Side-chain swaps in a minibinder against an endoribonuclease L-PSP-domain protein

A small helical binder must pay for every polar group it strips of water, either with a new hydrogen bond or with nonpolar surface buried nearby. That balance is delicate on a surface that mixes charged and hydrophobic residues, like that of this target, an endoribonuclease L-PSP-domain-containing protein from leotiomyceta.

Target sequence: MTEQVWRATRPAAMAGDLNHRFTLLQGRSSSFSTTIPTRTGMESAFSPKGVKPIGPYSQAIKANGLVFVSGQIPAEISGKLIEGTIAEKTHKMCQNARAVLEAAGSSLEKVVKITVFFQNLDDFKEMNNIYAEYFPHKPARSSCEATRLPAGASIEMDIIALQ

Starting binder, 70 residues: QLPLPSESELSEETLRELNSGDNPELLRVYDAAVAEQAAGGGLSDADIEARYIAAAWRIEQRRKEERRRQ

This is the structural model for those sequences.
């Protein structure tokens, strides 16, 4: 299956020098703070507004200046899928992602990579129309069709963002 | 629909717990509301959020009262 990859121009703010950013992240302002980034270098993030995990995973993990967000589906907090159009489902999926990103101290504007899974790629155009409202900064993106998605979802997003 | 207390009025300790899911009292309220929604009880996401934040506010008021007394 071949899909034309819709590629966004990389925002200049996201292309910074990683060594410089790492130094800034470790440059504590004035204290010997034990702000709990962790002994393992990973922190989980949780939003009560996000879909409750249905298995052994975190909503998001913060590591190395990045946020790795679990697959987001158009579900209520309990994991019950909403009914409706692909446009309505795309709104819910993006709002769920926003909730998780904000709990991680990030935001939709800091998203750098998205993979979108479709039950049916015929839904691509309708999804894309709504998606553009949430990601006007055009993060890198891949899309594909999957035989089945979790809970029987019509669409799912996998997201990597900056902290 | 009752207005929700502002999250910005919570102490740093309570806000951290609200955002981490580590407080057992908050988790019990959350799990009960999630189970009700899953069972088709008509509970919206906003209703779950309201219950969770209200629980956080009750914890905050209890903590403020305890600090006032020493």
């Amino acid at each position: 299956m071949t899909e034309q990859v819709w590629r966004a121009t990389r925002p200049a703010a996201m292309a910074g020098d990683l060594n410089h950013r790492f130094t800034l992240l470790q440059g504590r302002s004035s204290s010997f703070s034990t702000t709990i980034p962790t002994r393992t270098g990973m922190e989980s993030a949780f939003s009560p507004k996000g879909v409750k995990p249905i298995g052994p995973y975190s909503q998001a993990i913060k590591a190395n200046g990045l946020v790795f967000v679990s697959g987001q589906i158009p579900a209520e907090i309990s994991g019950k899928l909403i009914e409706g159009t692909i446009a309505e489902k795309t709104h819910k999926m993006c709002q769920n992602a926003r909730a998780v990103l904000e709990a991680a101290g990030s935001s939709l504007e800091k998203v750098v990579k998205i993979t979108v899974f479709f039950q049916n790629l015929d839904d691509f155009k309708e999804m894309n129309n709504i998606y553009a409202e949430y990601f006007p900064h055009k993060p890198a993106r891949s899309s594909c069709e999957a035989t089945r998605l979790p809970a029987g979802a019509s669409i799912e997003m996998d997201i990597i963002a900056l902290q | 629909q009752l207005p929700l207390p502002s999250e910005s009025e919570l102490s740093e300790e309570t806000l951290r717990e609200l955002n981490s899911g580590d407080n057992p009292e908050l988790l019990r309220v959350y799990d009960a509301a999630v189970a009700e929604q899953a069972a088709g009880g008509g509970l919206s996401d906003a209703d779950i959020e309201a219950r969770y934040i209200a629980a956080a506010w009750r914890i905050e008021q209890r903590r403020k009262e305890e600090r006032r007394r020493q």

All structures and effects on binding were computed, and none was measured. Each trial was compared with the baseline, the best design up to that point. Swaps always refer to the binder.

Trial 1 made V34L and Q37R in helix 2 of the starting design, which had no reliable placement on the target and hence no assignable contacts. Of the two designs, the baseline was the better predicted binder. The variant also lacked a defined pose, leaving the decline unexplained.

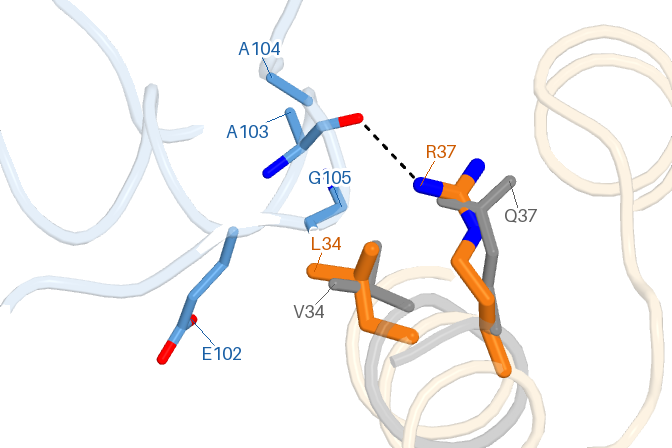
V34L and Q37R with target E102, A103, A104 and G105, the old binder laid onto the new pose; old side chains are gray, new ones orange and target residues blue. Each close-up shows one of several predicted models, with close polar atoms joined by dashes; the text counts only contacts that most of the models share.

Trial 2 combined S20A in helix 1 with Y52K in helix 3, again without known contacts. The pair seemed to diminish predicted affinity. The binder still found no dependable position, so no structural reason could be given.

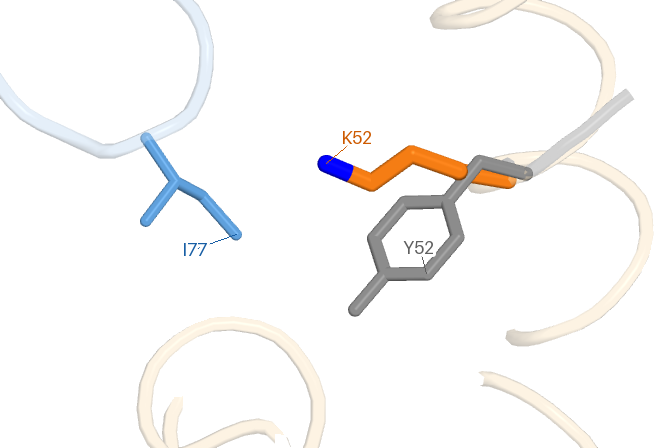
Y52K with target I77, the old binder laid onto the new pose.

Trial 3 introduced N19H in helix 1 and L27M in helix 2, where neither old residue had an established partner. Predicted binding improved, and the variant became the baseline. A defined complex appeared: binder H19 packed against target A103 and formed a backbone-to-backbone hydrogen bond with target F46, while binder M27 lay against the F46 side chain. Flexible methionine often fits well against aromatic rings, but the credit could not be divided between the swaps.

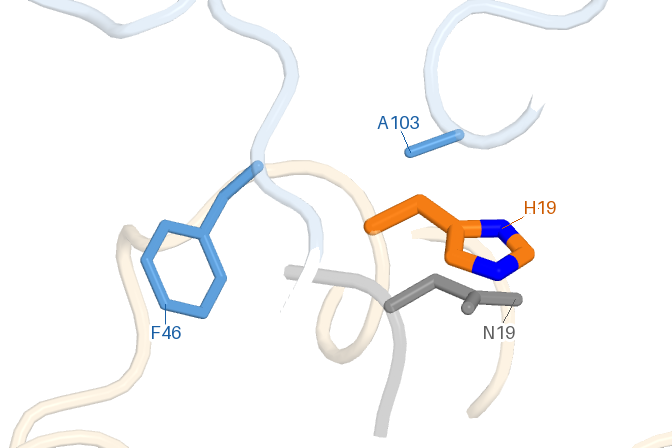
N19H with target F46 and A103.

Trial 4 made M27R and D45Q, replacing the methionine on target F46 and a helix 3 aspartate against target I77. The model indicated a large setback. No reliable pose remained. Arginine's charge may have been ill suited to the phenyl ring's surroundings, although removing the acid could also have mattered.

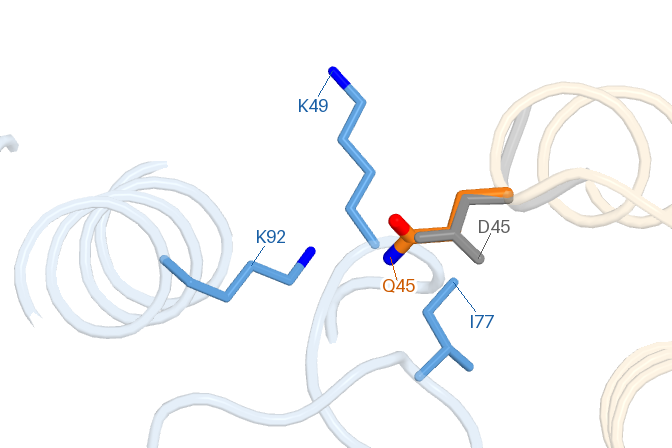
D45Q with target K49, I77 and K92, the variant laid onto the earlier pose.

Trial 5 paired M27Q with E49M. Binder M27 had touched target F46, and binder E49, in helix 3, had packed against target K49 and formed a salt bridge with it. The baseline was by far the better predicted binder. The variant could not be placed with confidence, plausibly because it both made a hydrophobic contact polar and removed an ion pair.

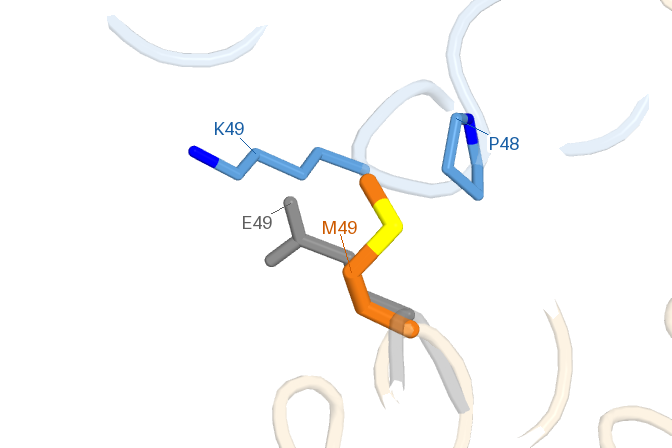
E49M with target P48 and K49, the variant laid onto the earlier pose.

Trial 6 tested D31E and D45L. Binder D31, in helix 2, had formed a salt bridge with target K52, and binder D45 had rested on target I77. Computed affinity fell sharply, and the pose became uncertain. The longer glutamate may have misplaced its charge, or position 45 may have needed an acid despite its nonpolar neighbor.

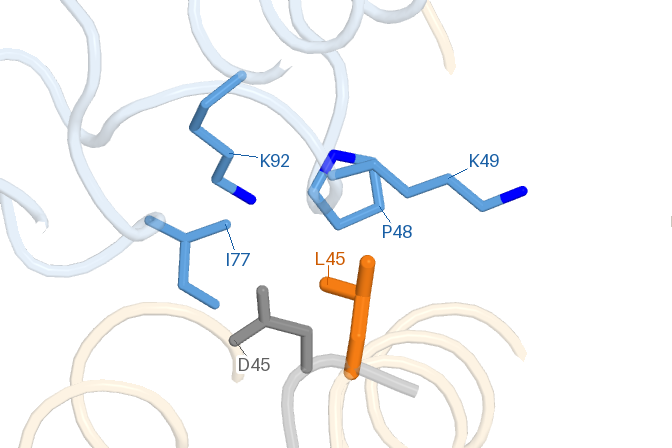
D45L with target P48, K49, I77 and K92.

Trial 7 made M27L and V34T, changing the residue on target F46 and a helix 2 valine against target K52 and S78. Predicted binding was greatly reduced, with no settled pose. Branched leucine may have fitted the ring less well than methionine, and threonine put a hydroxyl where a methyl group had been. Either change could have been responsible.

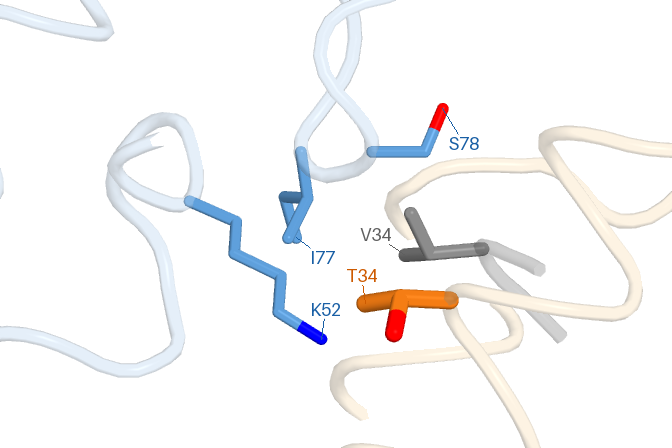
V34T with target K52, I77 and S78.

Trial 8 combined H19S and Y30K. Binder H19 had engaged target F46 and A103. Binder Y30, in helix 2, had packed against target F46, P48, K52 and I77 and hydrogen-bonded to the backbone of target G50. The pair was predicted to be a major setback. The defined complex disappeared, probably because both rings were lost and a positive charge was introduced beside target K52.

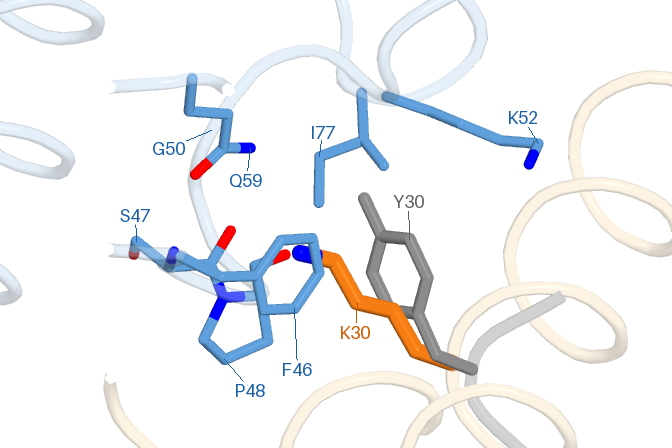
Y30K with target F46, P48, G50, K52 and I77, the variant laid onto the earlier pose.

Trial 9 made G21A and M27I. The binder's loop glycine had only grazed target F46, while its methionine had packed against it. The model strongly preferred the baseline and gave the variant no firm placement. Alanine may have restricted the loop, or the stiffer, beta-branched isoleucine may have failed to follow the ring's surface.

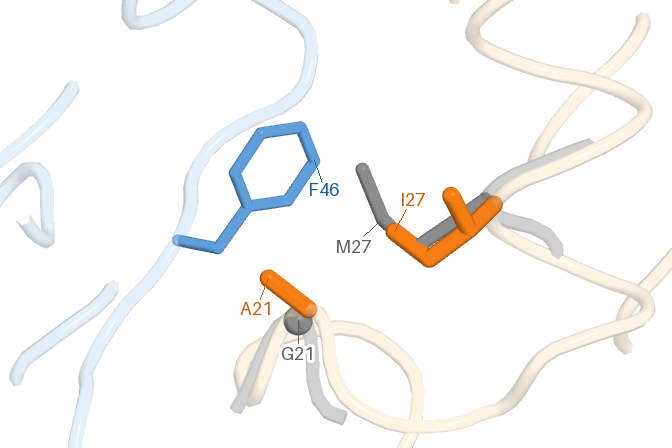
G21A and M27I with target F46, the variant laid onto the earlier pose.

Trial 10 paired H19E, at the contact with target F46 and A103, with L43A, in a loop with no persistent target contact. The swaps appeared to lower predicted affinity. The binder shifted, and its E19 packed against target F32 and T34. Binder Q37 gained contacts with target E76, I77 and S78, but binder S20 and D22 lost their hydrogen bonds to target S44, and binder Y52 left target F46. The shift suggested that histidine had helped position helix 1, though L43A could have acted through the fold.

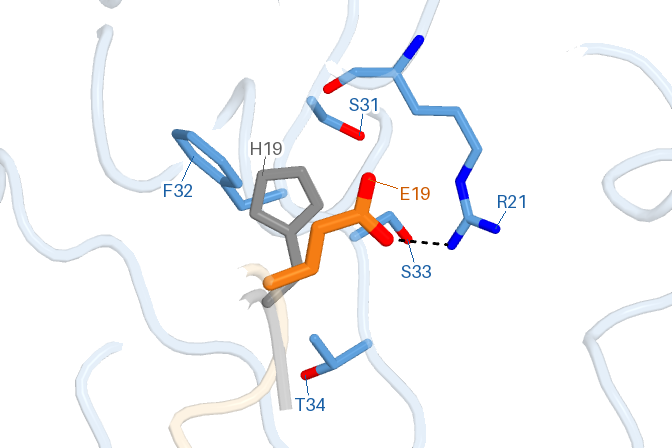
H19E with target F32 and T34, the old binder laid onto the new pose.

Trial 11 tested S20Y and D31N. Binder S20 had made a backbone hydrogen bond to target S44, and binder D31 had paired with target K52. Modelled binding was much weaker, and no trustworthy pose emerged. Tyrosine may have crowded the close backbone approach, while neutral asparagine could not maintain the salt bridge.

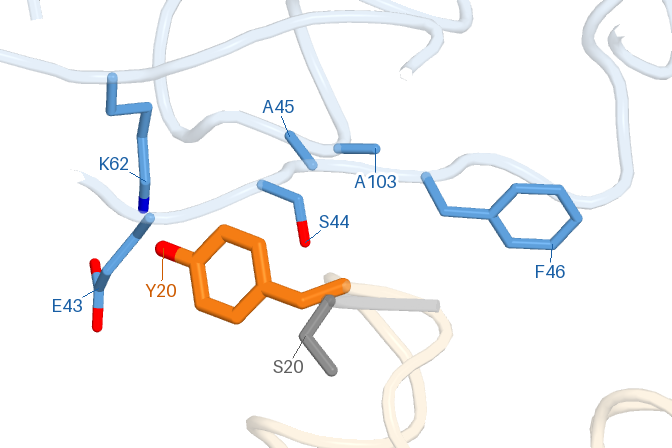
S20Y with target S44, A45 and F46, the variant laid onto the earlier pose.

Trial 12 made E9Q, in a loop without lasting target contact, and Y30F, at the ring lying among target F46, P48, K52 and I77. The pair was a predicted improvement and was carried forward. Binder F30 kept that packing without the hydrogen bond to target G50, and binder Q9 made no regular contact. The hydroxyl may not have repaid the cost of its burial, although an effect of the lost charge at position 9 was not excluded.

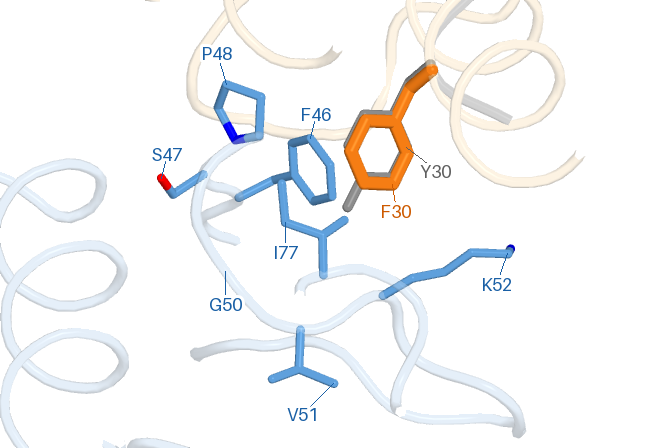
Y30F with target F46, P48, G50, K52 and I77.

Trial 13 combined M27A and F30L, shrinking two residues that had packed on target F46, the second also on target P48, K52 and I77. The baseline was much the better predicted binder. Binder A27 no longer held a target contact, and binder L30 reached only target F46 and K52. Binder L18 gained target P48 and binder Q37 gained target E76 and S78, but the hydrogen bonds from binder S20 and D22 to target S44 vanished. The smaller side chains apparently left the hydrophobic center underfilled.

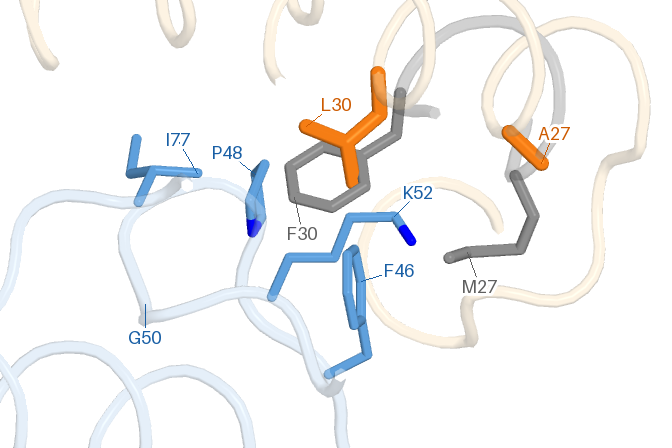
M27A and F30L with target F46, P48, K52 and I77.

Trial 14 made D22W, replacing a loop aspartate hydrogen-bonded to target S44, and F30Y, restoring the hydroxyl to the ring on target F46, P48, K52 and I77. Predicted affinity dropped steeply, and the placement became unreliable. Because tyrosine had supported a defined complex earlier, the bulky tryptophan was the likelier cause.

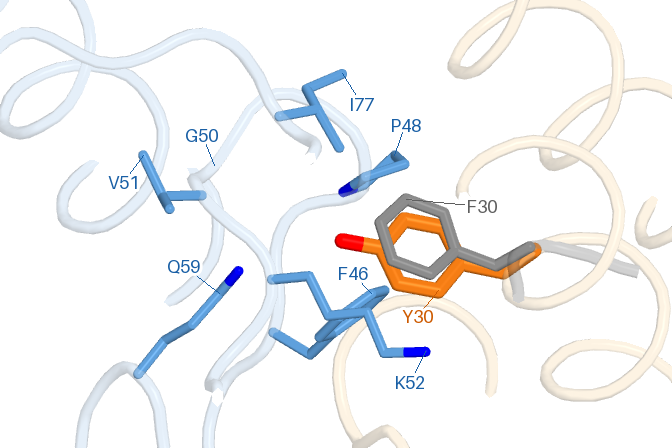
F30Y with target F46, P48, G50, K52 and I77.

Trial 15 paired D22Q with Y52V. Binder D22 had bonded to target S44, and binder Y52 had packed against target F46 and P48. Computed binding improved, and the variant became the baseline. Binder Q22 preserved the hydrogen bond, which evidently needed no charge, and binder V52 retained only target P48. Binder Q37 gained packing on target E76 and S78, and binder D45 on target E76. The smaller valine may have let the helices settle toward that loop, but neither swap was tested alone.

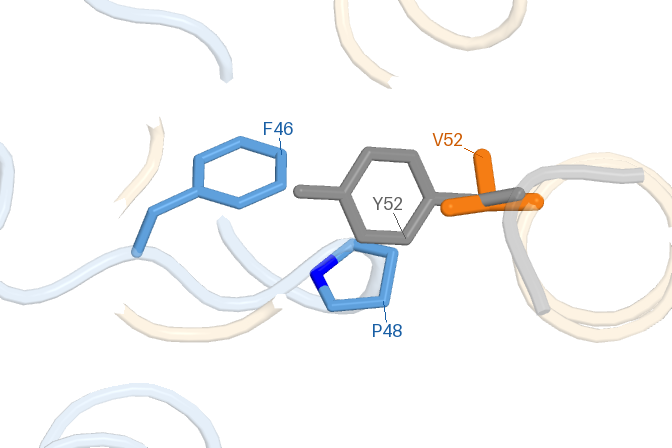
Y52V with target F46 and P48.

Trial 16 tested H19I and I48V. Binder H19 had packed on target A103 and hydrogen-bonded to the backbones of target F46 and A103, while binder I48, in helix 3, had touched target I77. The model pointed to a severe setback, with no well-defined complex. Isoleucine offered no side-chain hydrogen bonding, and the shorter valine may have loosened the packing on target I77.

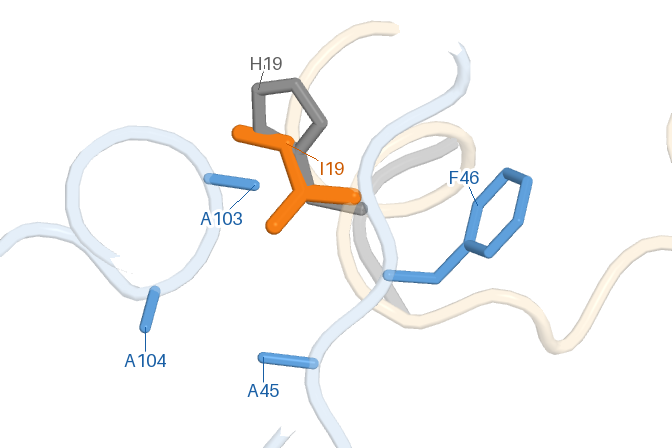
H19I with target A45, F46, A103 and A104, the variant laid onto the earlier pose.

Trial 17 made I48D and E49A, changing the residue against target I77 and the salt-bridge partner of target K49. The baseline was predicted to bind far better. The variant had no dependable pose, plausibly because it set a charge against a hydrocarbon side chain while deleting the adjacent ion pair.

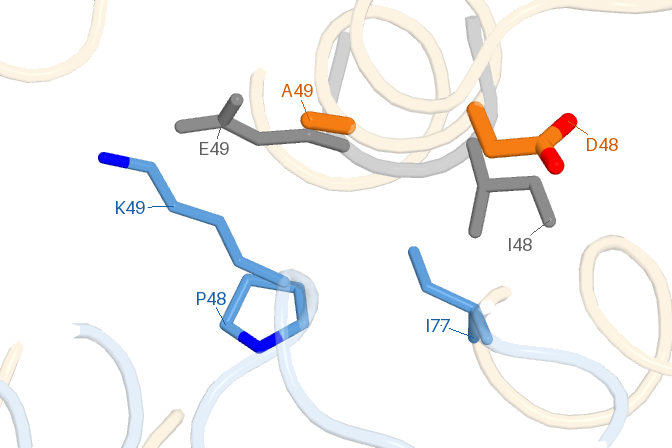
I48D and E49A with target P48, K49 and I77, the variant laid onto the earlier pose.

The best design overall came from trial 15 and carried E9Q, N19H, D22Q, L27M, Y30F and Y52V. It had a confidently modelled interface and far better predicted binding than the start.

Final binder: QLPLPSESQLSEETLRELHSGQNPELMRVFDAAVAEQAAGGGLSDADIEARVIAAAWRIEQRRKEERRRQ

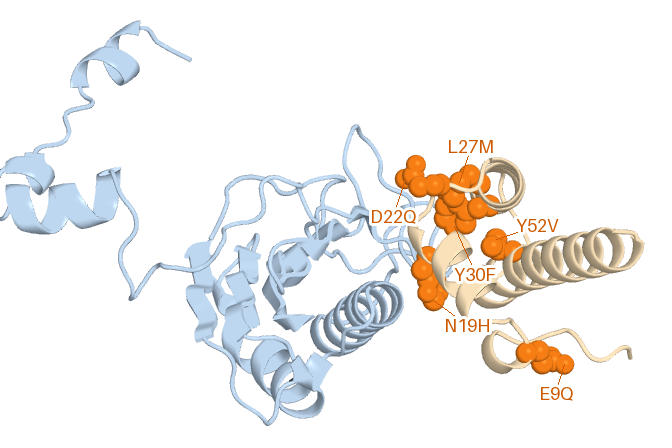
The final complex, with the target pale blue, the binder pale orange and side chains that differ from the start as orange spheres.

The predictions favored a nonpolar center covering target F46, P48 and I77, supplied by binder M27, F30 and I48 and flanked by L18, V34 and a compact V52. On one side, they favored histidine at binder position 19 against target F46 and A103, with a small S20 and a polar Q22 bonding to target S44. On the other, binder Q37 and D45 engaged the target loop from E76 to S78. Binder acids D31, D45 and E49 paired with target K52, K92 and K49, respectively.

Because swaps came in pairs, these preferences remained inferences. The predictions argued against replacing binder H19 or M27, shrinking or charging positions 30 and 48, putting bulky aromatics at positions 20 and 22, and removing the acids that faced the target's lysines.